# Editing a nanobody against Cas2

The starting design was a 125-residue nanobody set against the bacterial CRISPR-associated endoribonuclease Cas2. All structures and binding changes described here were predicted by computation, and none was measured.

Target sequence: MRIVLFFDLPTKTAKNKRDYIRFRKYLLNEGFEMMQWSVYTRICNNHESMEKRMNLVQKNLPPKGSVRALPVTEKQYTNMRLMLGEKTSNEEHLKINQMTLF

Starting nanobody: DVQLVESGGGLVQPGGSLRLSCAASGFTFRNYAMGWFRQAPGKEREFIGAISPVEGRTYYADSEQGRFTISRDNSKNTLYLQMNSLRPEDTAVYYCAKAEHYERGDEIREWIDYWGQGTLVTVSS

Backbone model:
Amino acid sequence: MRIVLFFDLPTKTAKNKRDYIRFRKYLLNEGFEMMQWSVYTRICNNHESMEKRMNLVQKNLPPKGSVRALPVTEKQYTNMRLMLGEKTSNEEHLKINQMTLF
Amino acid sequence: DVQLVESGGGLVQPGGSLRLSCAASGFTFRNYAMGWFRQAPGKEREFIGAISPVEGRTYYADSEQGRFTISRDNSKNTLYLQMNSLRPEDTAVYYCAKAEHYERGDEIREWIDYWGQGTLVTVSS
């Protein structure tokens, strides 16, 4: 299972910037991988592990903005289409099934 | 400890080329935006351009005229600045910088938490 996390945080004030930095560092330190700008993913071994991670993220949210988290199966994630751009090194190591794109 | 170490500066004739390198350590390089700046004597540090994490999209200052190219090699934790058609007014100390965020314009300056020590580029006959 994976969590796909999306955020849109204010960045205008000094406090906004500090909250942004704190949350981004939290995600990276907790095993989230940056997929693209403001989009992060984390592998979870099972449903219980995924629910625990979702609860921990809830306890570490910034005070303003939006944060969305979508649990997906590994099959759903590997079926994701890269419609423009190049794969990340992590996507290459996961051996994403290219045949599902056709 | 975060370290950013620039190299490749030196004396070059007008019209010449140099490639600067910035070796990064103490952080997961691919997760951070990186920037190049320069500072001529008596002037403020001037933004040259930046490169995003992951995708490696480049963004250049509006004053940039296509002579400089930014790239990164995430496998070597190294940022590059290729400078072509150098002019005497390009004489400056060149700095790399690490940033938490890079969205639009040259606002990256407000997001920089670490600077390198700089490498001197002198363009002179």
């Amino acid at each position: 299972m994976r969590i796909v996390l999306f955020f849109d945080l204010p960045t205008k004030t000094a406090k906004n910037k500090r909250d942004y930095i704190r949350f981004r560092k939290y995600l990276l330190n907790e095993g989230f991988e940056m997929m693209q700008w403001s989009v992060y993913t984390r592998i979870c071994n099972n449903h219980e592990s995924m629910e625990k991670r979702m609860n921990l993220v809830q306890k570490n949210l910034p005070p303003k903005g939006s944060v969305r988290a979508l649990p997906v199966t590994e099959k759903q994630y590997t079926n994701m289409r890269l419609m423009l751009g190049e794969k990340t090194s992590n996507e290459e190591h996961l051996k994403i099934n290219q045949m599902t794109l056709f | 400890d975060v370290q950013l170490v620039e190299s490749g500066g030196g004396l070059v004739q007008p019209g010449g080329s140099l490639r600067l390198s910035c070796a990064a350590s103490g952080f997961t390089f691919r997760n951070y935006a990186m920037g190049w700046f320069r500072q001529a004597p008596g002037k403020e540090r001037e933004f040259i351009g930046a490169i995003s994490p992951v995708e490696g999209r480049t963004y250049y200052a509006d004053s940039e005229q296509g002579r400089f190219t930014i790239s990164r090699d995430n496998s070597k934790n190294t940022l590059y600045l290729q400078m072509n058609s150098l002019r005497p007014e390009d004489t400056a100390v060149y700095y790399c910088a690490k940033a938490e965020h890079y969205e639009r314009g040259d606002e990256i300056r407000e997001w920089i938490d670490y600077w390198g020590q700089g490498t001197l580029v002198t363009v002179s006959s």

Numbering runs sequentially along each chain rather than following an antibody scheme. Target residues are labelled Cas2, and all others belong to the nanobody.

All three binding loops touched the target. In CDR1, N31 hydrogen-bonded to Cas2 R24 through a backbone atom and rested on Cas2 L28. In CDR2, P53 lay against Cas2 M34 and W37, and V54 against Cas2 M34 and T88.

CDR3 covered a helical face, where W111 nestled among Cas2 T11, K17, Y20 and I21. E110 formed a salt bridge with Cas2 K17, while E100 touched Cas2 I21 and paired with Cas2 R24 and K25. H101 hydrogen-bonded to Cas2 Y20 and, like Y102, leaned on Cas2 W37.

## Step 1: V54P, Y102R and E103P

Of the starting design and the variant with V54P, Y102R and E103P, the better predicted binder was the variant. P54 kept contact with Cas2 T88 but left Cas2 M34, R102 took over the tyrosine's contact with Cas2 W37, and P103 grazed that same ring. New hydrogen bonds joined S52 to Cas2 W37 and R30 to Cas2 S89, while H101 lost its bond to Cas2 Y20.

Proline restricts the backbone and may have steadied both loops, though no single edit could be credited. The variant became the running best.

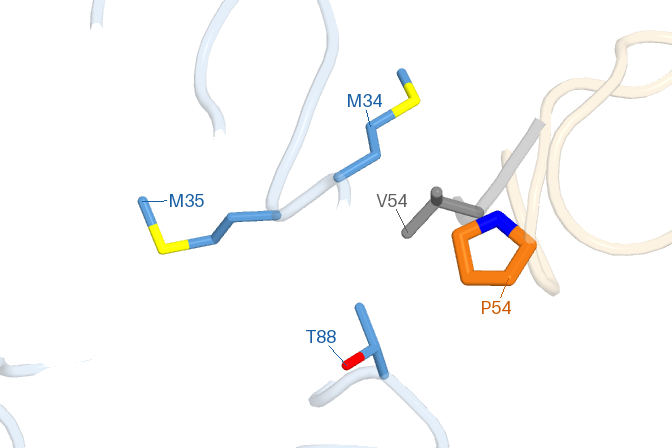
V54P beside Cas2 M34, M35 and T88, with the old side chain gray, the new one orange and target residues blue. Throughout, dashed lines are the polar contacts of just the one model drawn; a bond that most other predictions lack is treated as absent in the text.

## Step 2: E55G, G56D and R102Y

Together, E55G, G56D and R102Y were predicted to weaken binding. Glycine gave up the hydrogen bonds from E55 to Cas2 S89, while D56 reached Cas2 T88 and Y102 stayed on Cas2 W37. The nanobody shifted, losing both hydrogen bonds gained in step 1. New contacts, including a salt bridge from R30 to Cas2 E33, apparently did not compensate, and the edits were dropped.

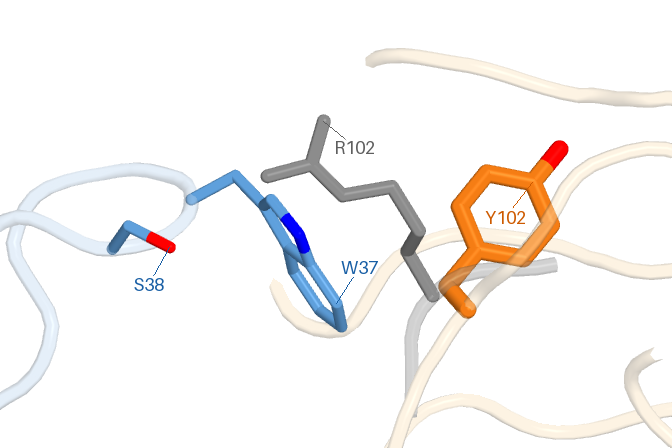
R102Y beside Cas2 W37 and S38.

## Step 3: Y32R and S52I

The variant with Y32R and S52I was predicted to bind far worse. It could not be placed reliably on the target and was discarded. S52 had hydrogen-bonded to Cas2 W37, which an isoleucine side chain cannot do. Y32 had brushed Cas2 R24 and K25, where arginine would meet like charges. Either could have contributed.

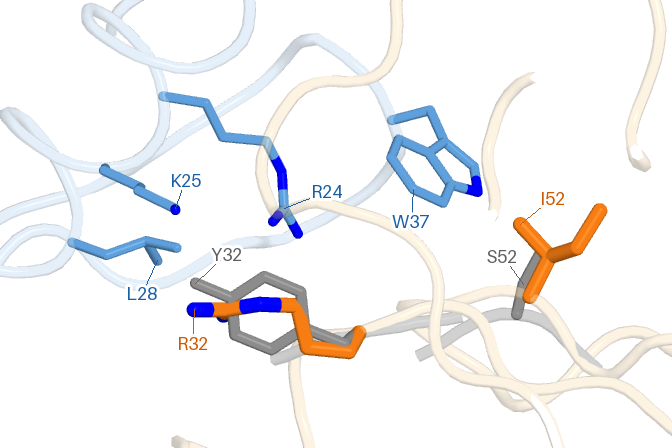
S52I and Y32R laid onto the earlier pose, with Cas2 R24, K25, L28 and W37.

## Step 4: R30S, E100D and E110D

R30S, E100D and E110D weakened predicted binding. D100 still touched Cas2 I21 and D110 still touched Cas2 K17, but the salt bridges to Cas2 K25 and K17 disappeared. Aspartate has glutamate's charge on a chain one carbon shorter, so it probably lacked the reach. S30 also lost the arginine's hydrogen bond to Cas2 S89. The running best stood.

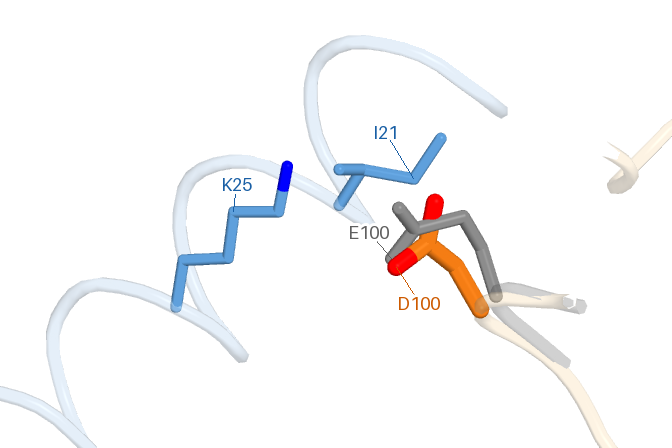
E100D beside Cas2 I21 and K25.

## Step 5: P54I and R102P

What P54I and R102P did was reduce computed binding. Where P54 had rested on Cas2 T88, isoleucine only skimmed the surface. P102 met both Cas2 M34 and W37, but that tryptophan lost its hydrogen bond with S52 and its contact with P53. This suggested a looser CDR2 fit, and neither edit was kept.

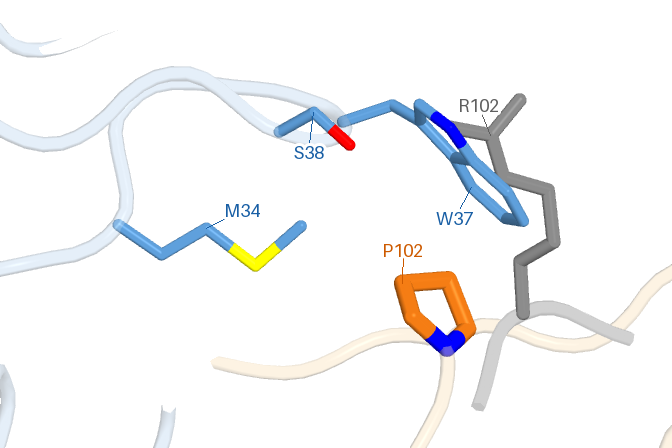
R102P beside Cas2 M34, W37 and S38.

## Step 6: A33W and E100F

With A33W and E100F, predicted binding came out far weaker than for the running best. No dependable complex emerged, and the pair was dropped. A33 had already touched Cas2 W37, probably leaving little room for a tryptophan. Phenylalanine at 100 removed the charge that had paired with Cas2 K25.

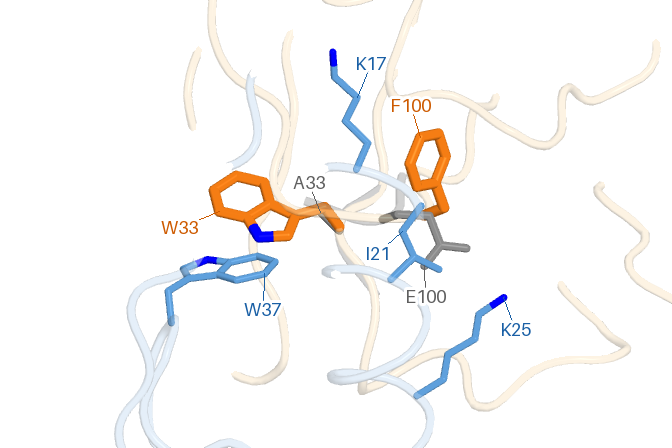
E100F and A33W laid onto the earlier pose, with Cas2 K17, I21, K25 and W37.

## Step 7: R102W and P103W

Between the running best and the variant with R102W and P103W, the better predicted binder remained the running best. Larger rings brought no closer fit: W102 only grazed Cas2 W37, which arginine had lain against, and W103 found no lasting contact. H101 regained its hydrogen bond to Cas2 Y20, but R30 and S52 lost theirs to the target.

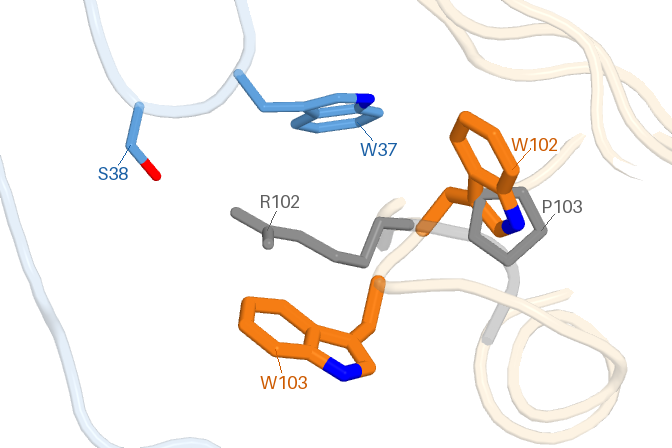
R102W and P103W beside Cas2 W37 and S38.

## Step 8: Y32A, S52D and R102Y

Y32A, S52D and R102Y were predicted to weaken binding. A32 lost the tyrosine's light contacts, and Y102 left Cas2 W37. D52 only brushed that ring, without serine's hydrogen bond, perhaps because a charge sits poorly against an indole. E100 also let go of Cas2 I21 and K25. Despite new hydrogen bonds to Cas2 R24 and T11, the variant was set aside.

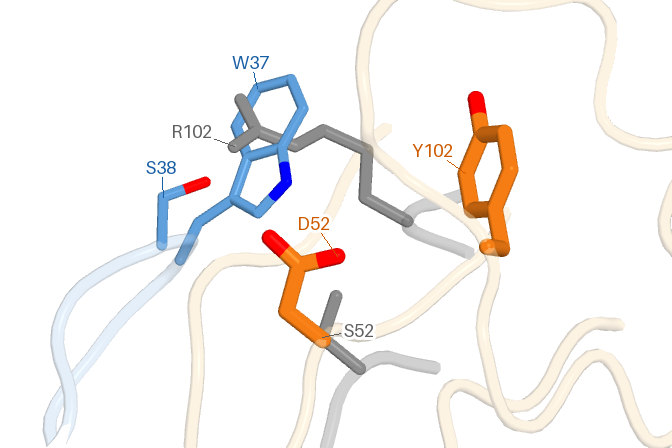
S52D and R102Y beside Cas2 W37 and S38.

## Step 9: R30A and A33I

For the variant with R30A and A33I, the modelled interface bound far worse. Alanine removed the hydrogen bond from position 30 to Cas2 S89. I33 still touched Cas2 W37, but S52 lost both its bond and its packing there, as though the branched side chain had crowded it out. Neither edit was carried forward.

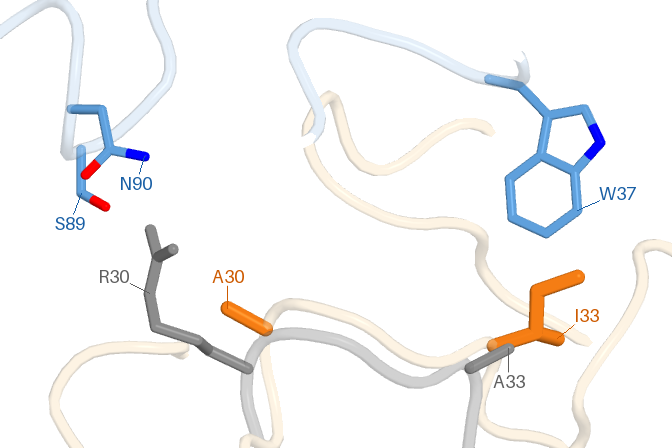
R30A and A33I beside Cas2 W37, S89 and N90.

## Step 10: P53T and E55D

P53T and E55D improved predicted binding. T53 stayed against Cas2 M34 and added a backbone hydrogen bond with Cas2 W37, while neighbouring P54 settled onto Cas2 M34 and M35. Replacing proline frees a backbone NH and relaxes the chain, which may have allowed this fit.

Positions 55 and 30 both lost their hydrogen bonds to Cas2 S89, suggesting that those were dispensable. This variant became the running best.

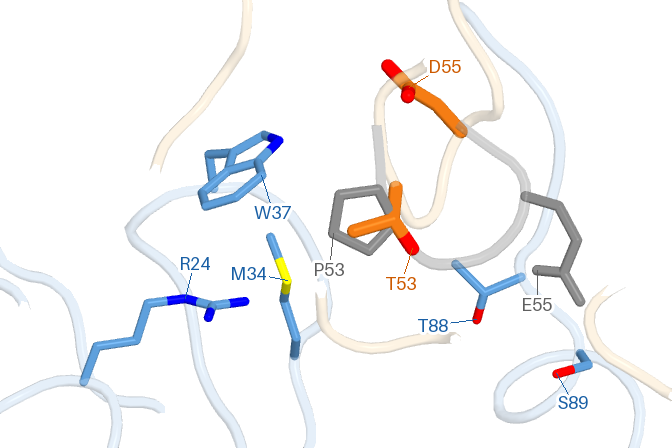
P53T and E55D beside Cas2 R24, M34, W37, T88 and S89.

## Step 11: T53Y, R102F and W111Y

What T53Y, R102F and W111Y did was sharply reduce expected binding. The variant had no trustworthy placement and was dropped. It altered two contacts with Cas2 W37 and shrank the ring that had spanned Cas2 T11, K17, Y20 and I21. With both main patches changed at once, the cause could not be isolated.

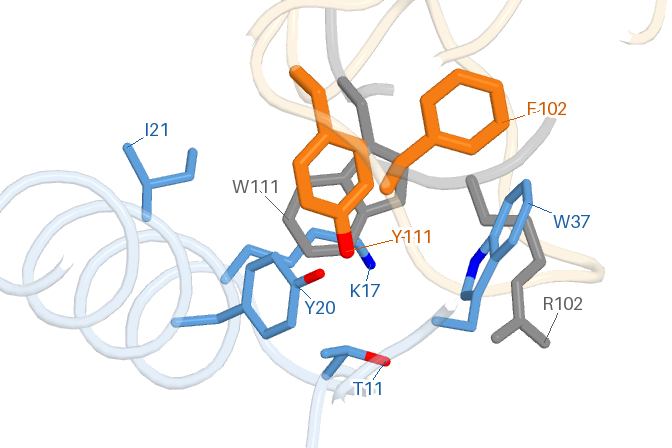
W111Y and R102F with Cas2 T11, K17, Y20, I21 and W37.

## Step 12: D55E and D113S

With D55E and D113S, computed binding came out far weaker than for the running best. The nanobody's position became uncertain, and the edits were not kept. The earlier contacts did not explain this: D55 had no stable partner, and D113 had only grazed Cas2 K25.

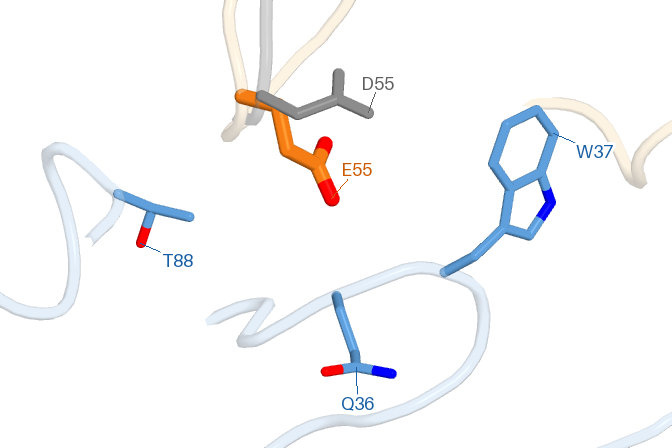
D55E with Cas2 Q36, W37 and T88.

## Step 13: R104E, E107D and D113S

Of the running best and the variant with R104E, E107D and D113S, the better predicted binder was the variant, which was carried forward. None of the new residues held a steady contact, and E100 lost its salt bridge to Cas2 K25, so direct contacts did not account for the gain. A more negative CDR3 may have suited the basic helix nearby.

D113S was tolerated here, which cast suspicion on D55E in step 12, although the differing companion edits left that unproven.

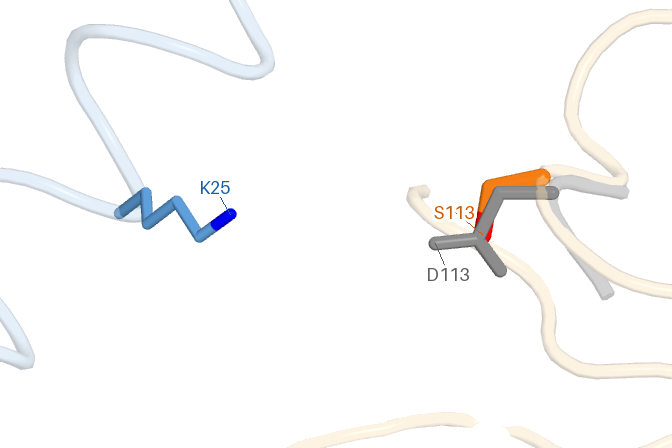
D113S beside Cas2 K25.

## Step 14: T53Y and R102P

T53Y and R102P were predicted to weaken binding greatly. Y53 still met Cas2 M34, but the hydrogen bonds from positions 52 and 53 to Cas2 W37 vanished, and P102 only skimmed that ring. The nanobody shifted, bringing H101 and E104 onto it instead. Tyrosine may have been too bulky for the earlier fit, and the running best stood.

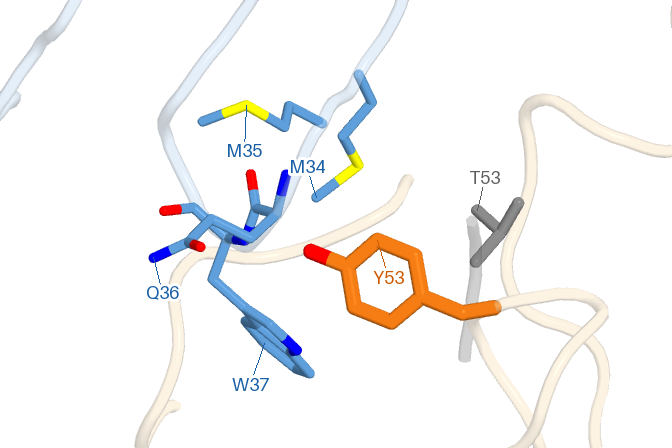
T53Y with the old binder laid onto the new pose, beside Cas2 M34, M35, Q36 and W37.

## Step 15: R30K, T53V and R102Y

The variant with R30K, T53V and R102Y was predicted to bind far worse. V53 preserved the backbone hydrogen bond with Cas2 W37 but left Cas2 M34, while K30 just reached Cas2 N90. Y102 only brushed Cas2 W37, and S52 lost its bond there. A restored salt bridge to Cas2 K25 and hydrogen bond to Cas2 Y20 seemed insufficient to compensate. The edits were dropped.

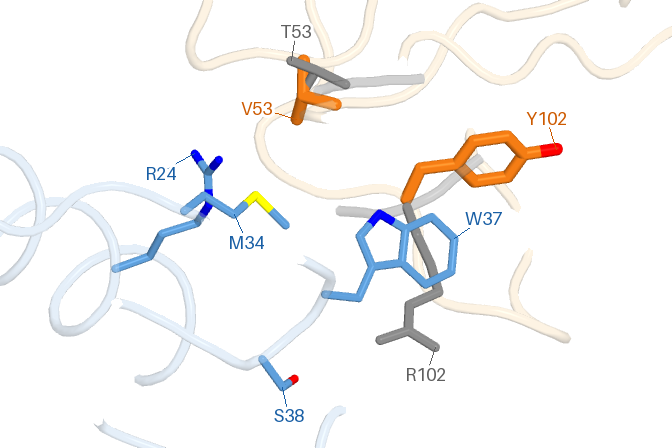
T53V and R102Y beside Cas2 R24, M34, W37 and S38.

## Step 16: Y32W, D55S and E100I

Y32W, D55S and E100I greatly weakened modelled binding. No reliable arrangement was found, and the variant was discarded. Y32 and D55 had touched the target only lightly, while E100 had rested on Cas2 I21. Added bulk near Cas2 R24 and L28, or the loss of negative charge beside the basic helix, might have been responsible.

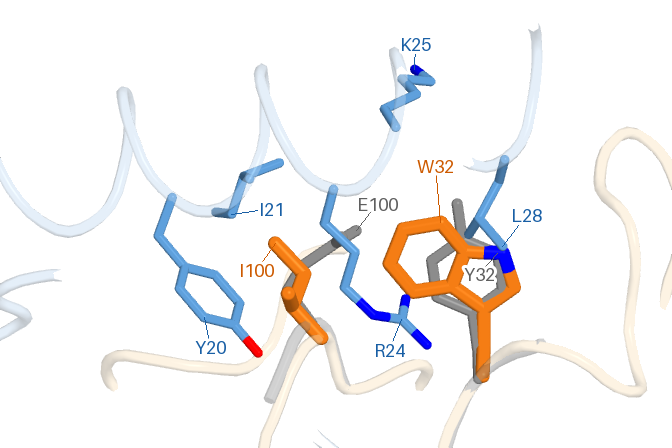
E100I and Y32W laid onto the earlier pose, with Cas2 Y20, I21, R24, K25 and L28.

## The final design and what Cas2 wants

The overall best design came from step 13 and was predicted to bind far better than the start. It carried P53T, V54P, E55D, Y102R, E103P, R104E, E107D and D113S.

Final nanobody: DVQLVESGGGLVQPGGSLRLSCAASGFTFRNYAMGWFRQAPGKEREFIGAISTPDGRTYYADSEQGRFTISRDNSKNTLYLQMNSLRPEDTAVYYCAKAEHRPEGDDIREWISYWGQGTLVTVSS

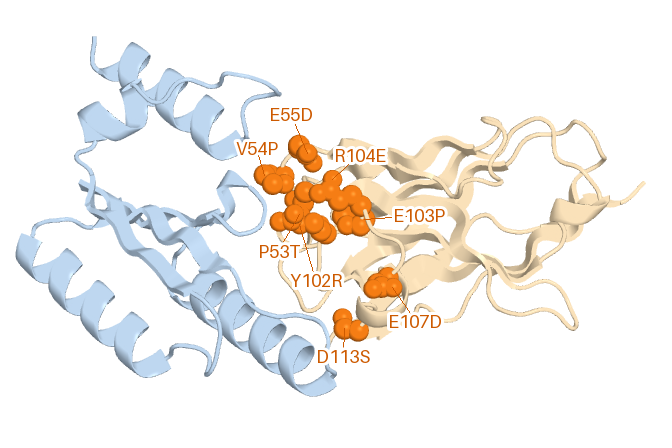
The whole final complex, with Cas2 pale blue, the nanobody pale orange and side chains that differ from the start as orange spheres.

The predictions favored a close fit around Cas2 W37: a small alanine at 33, a hydrogen-bonding serine at 52, threonine with its backbone bond at 53, and arginine against the ring at 102. Proline at 54 extended this patch over Cas2 M34, M35 and T88.

Along the helix, the favored designs kept N31 on Cas2 R24 and L28, H101 on Cas2 Y20, and the broad ring of W111 across Cas2 K17, Y20 and I21. They also kept glutamate at 100 and 110, the latter long enough to pair with Cas2 K17. Hydrogen bonds to Cas2 S89 and Y20 and the salt bridge to Cas2 K25 appeared expendable.

Because edits always came in groups, these preferences remain inferences. Within that limit, the predictions argued against bulk at 33 or 53, aromatics or proline at 102, replacing Y32, and shortening or neutralizing the interface glutamates. Most consistently, they argued against changes that cost S52 its hydrogen bond to Cas2 W37.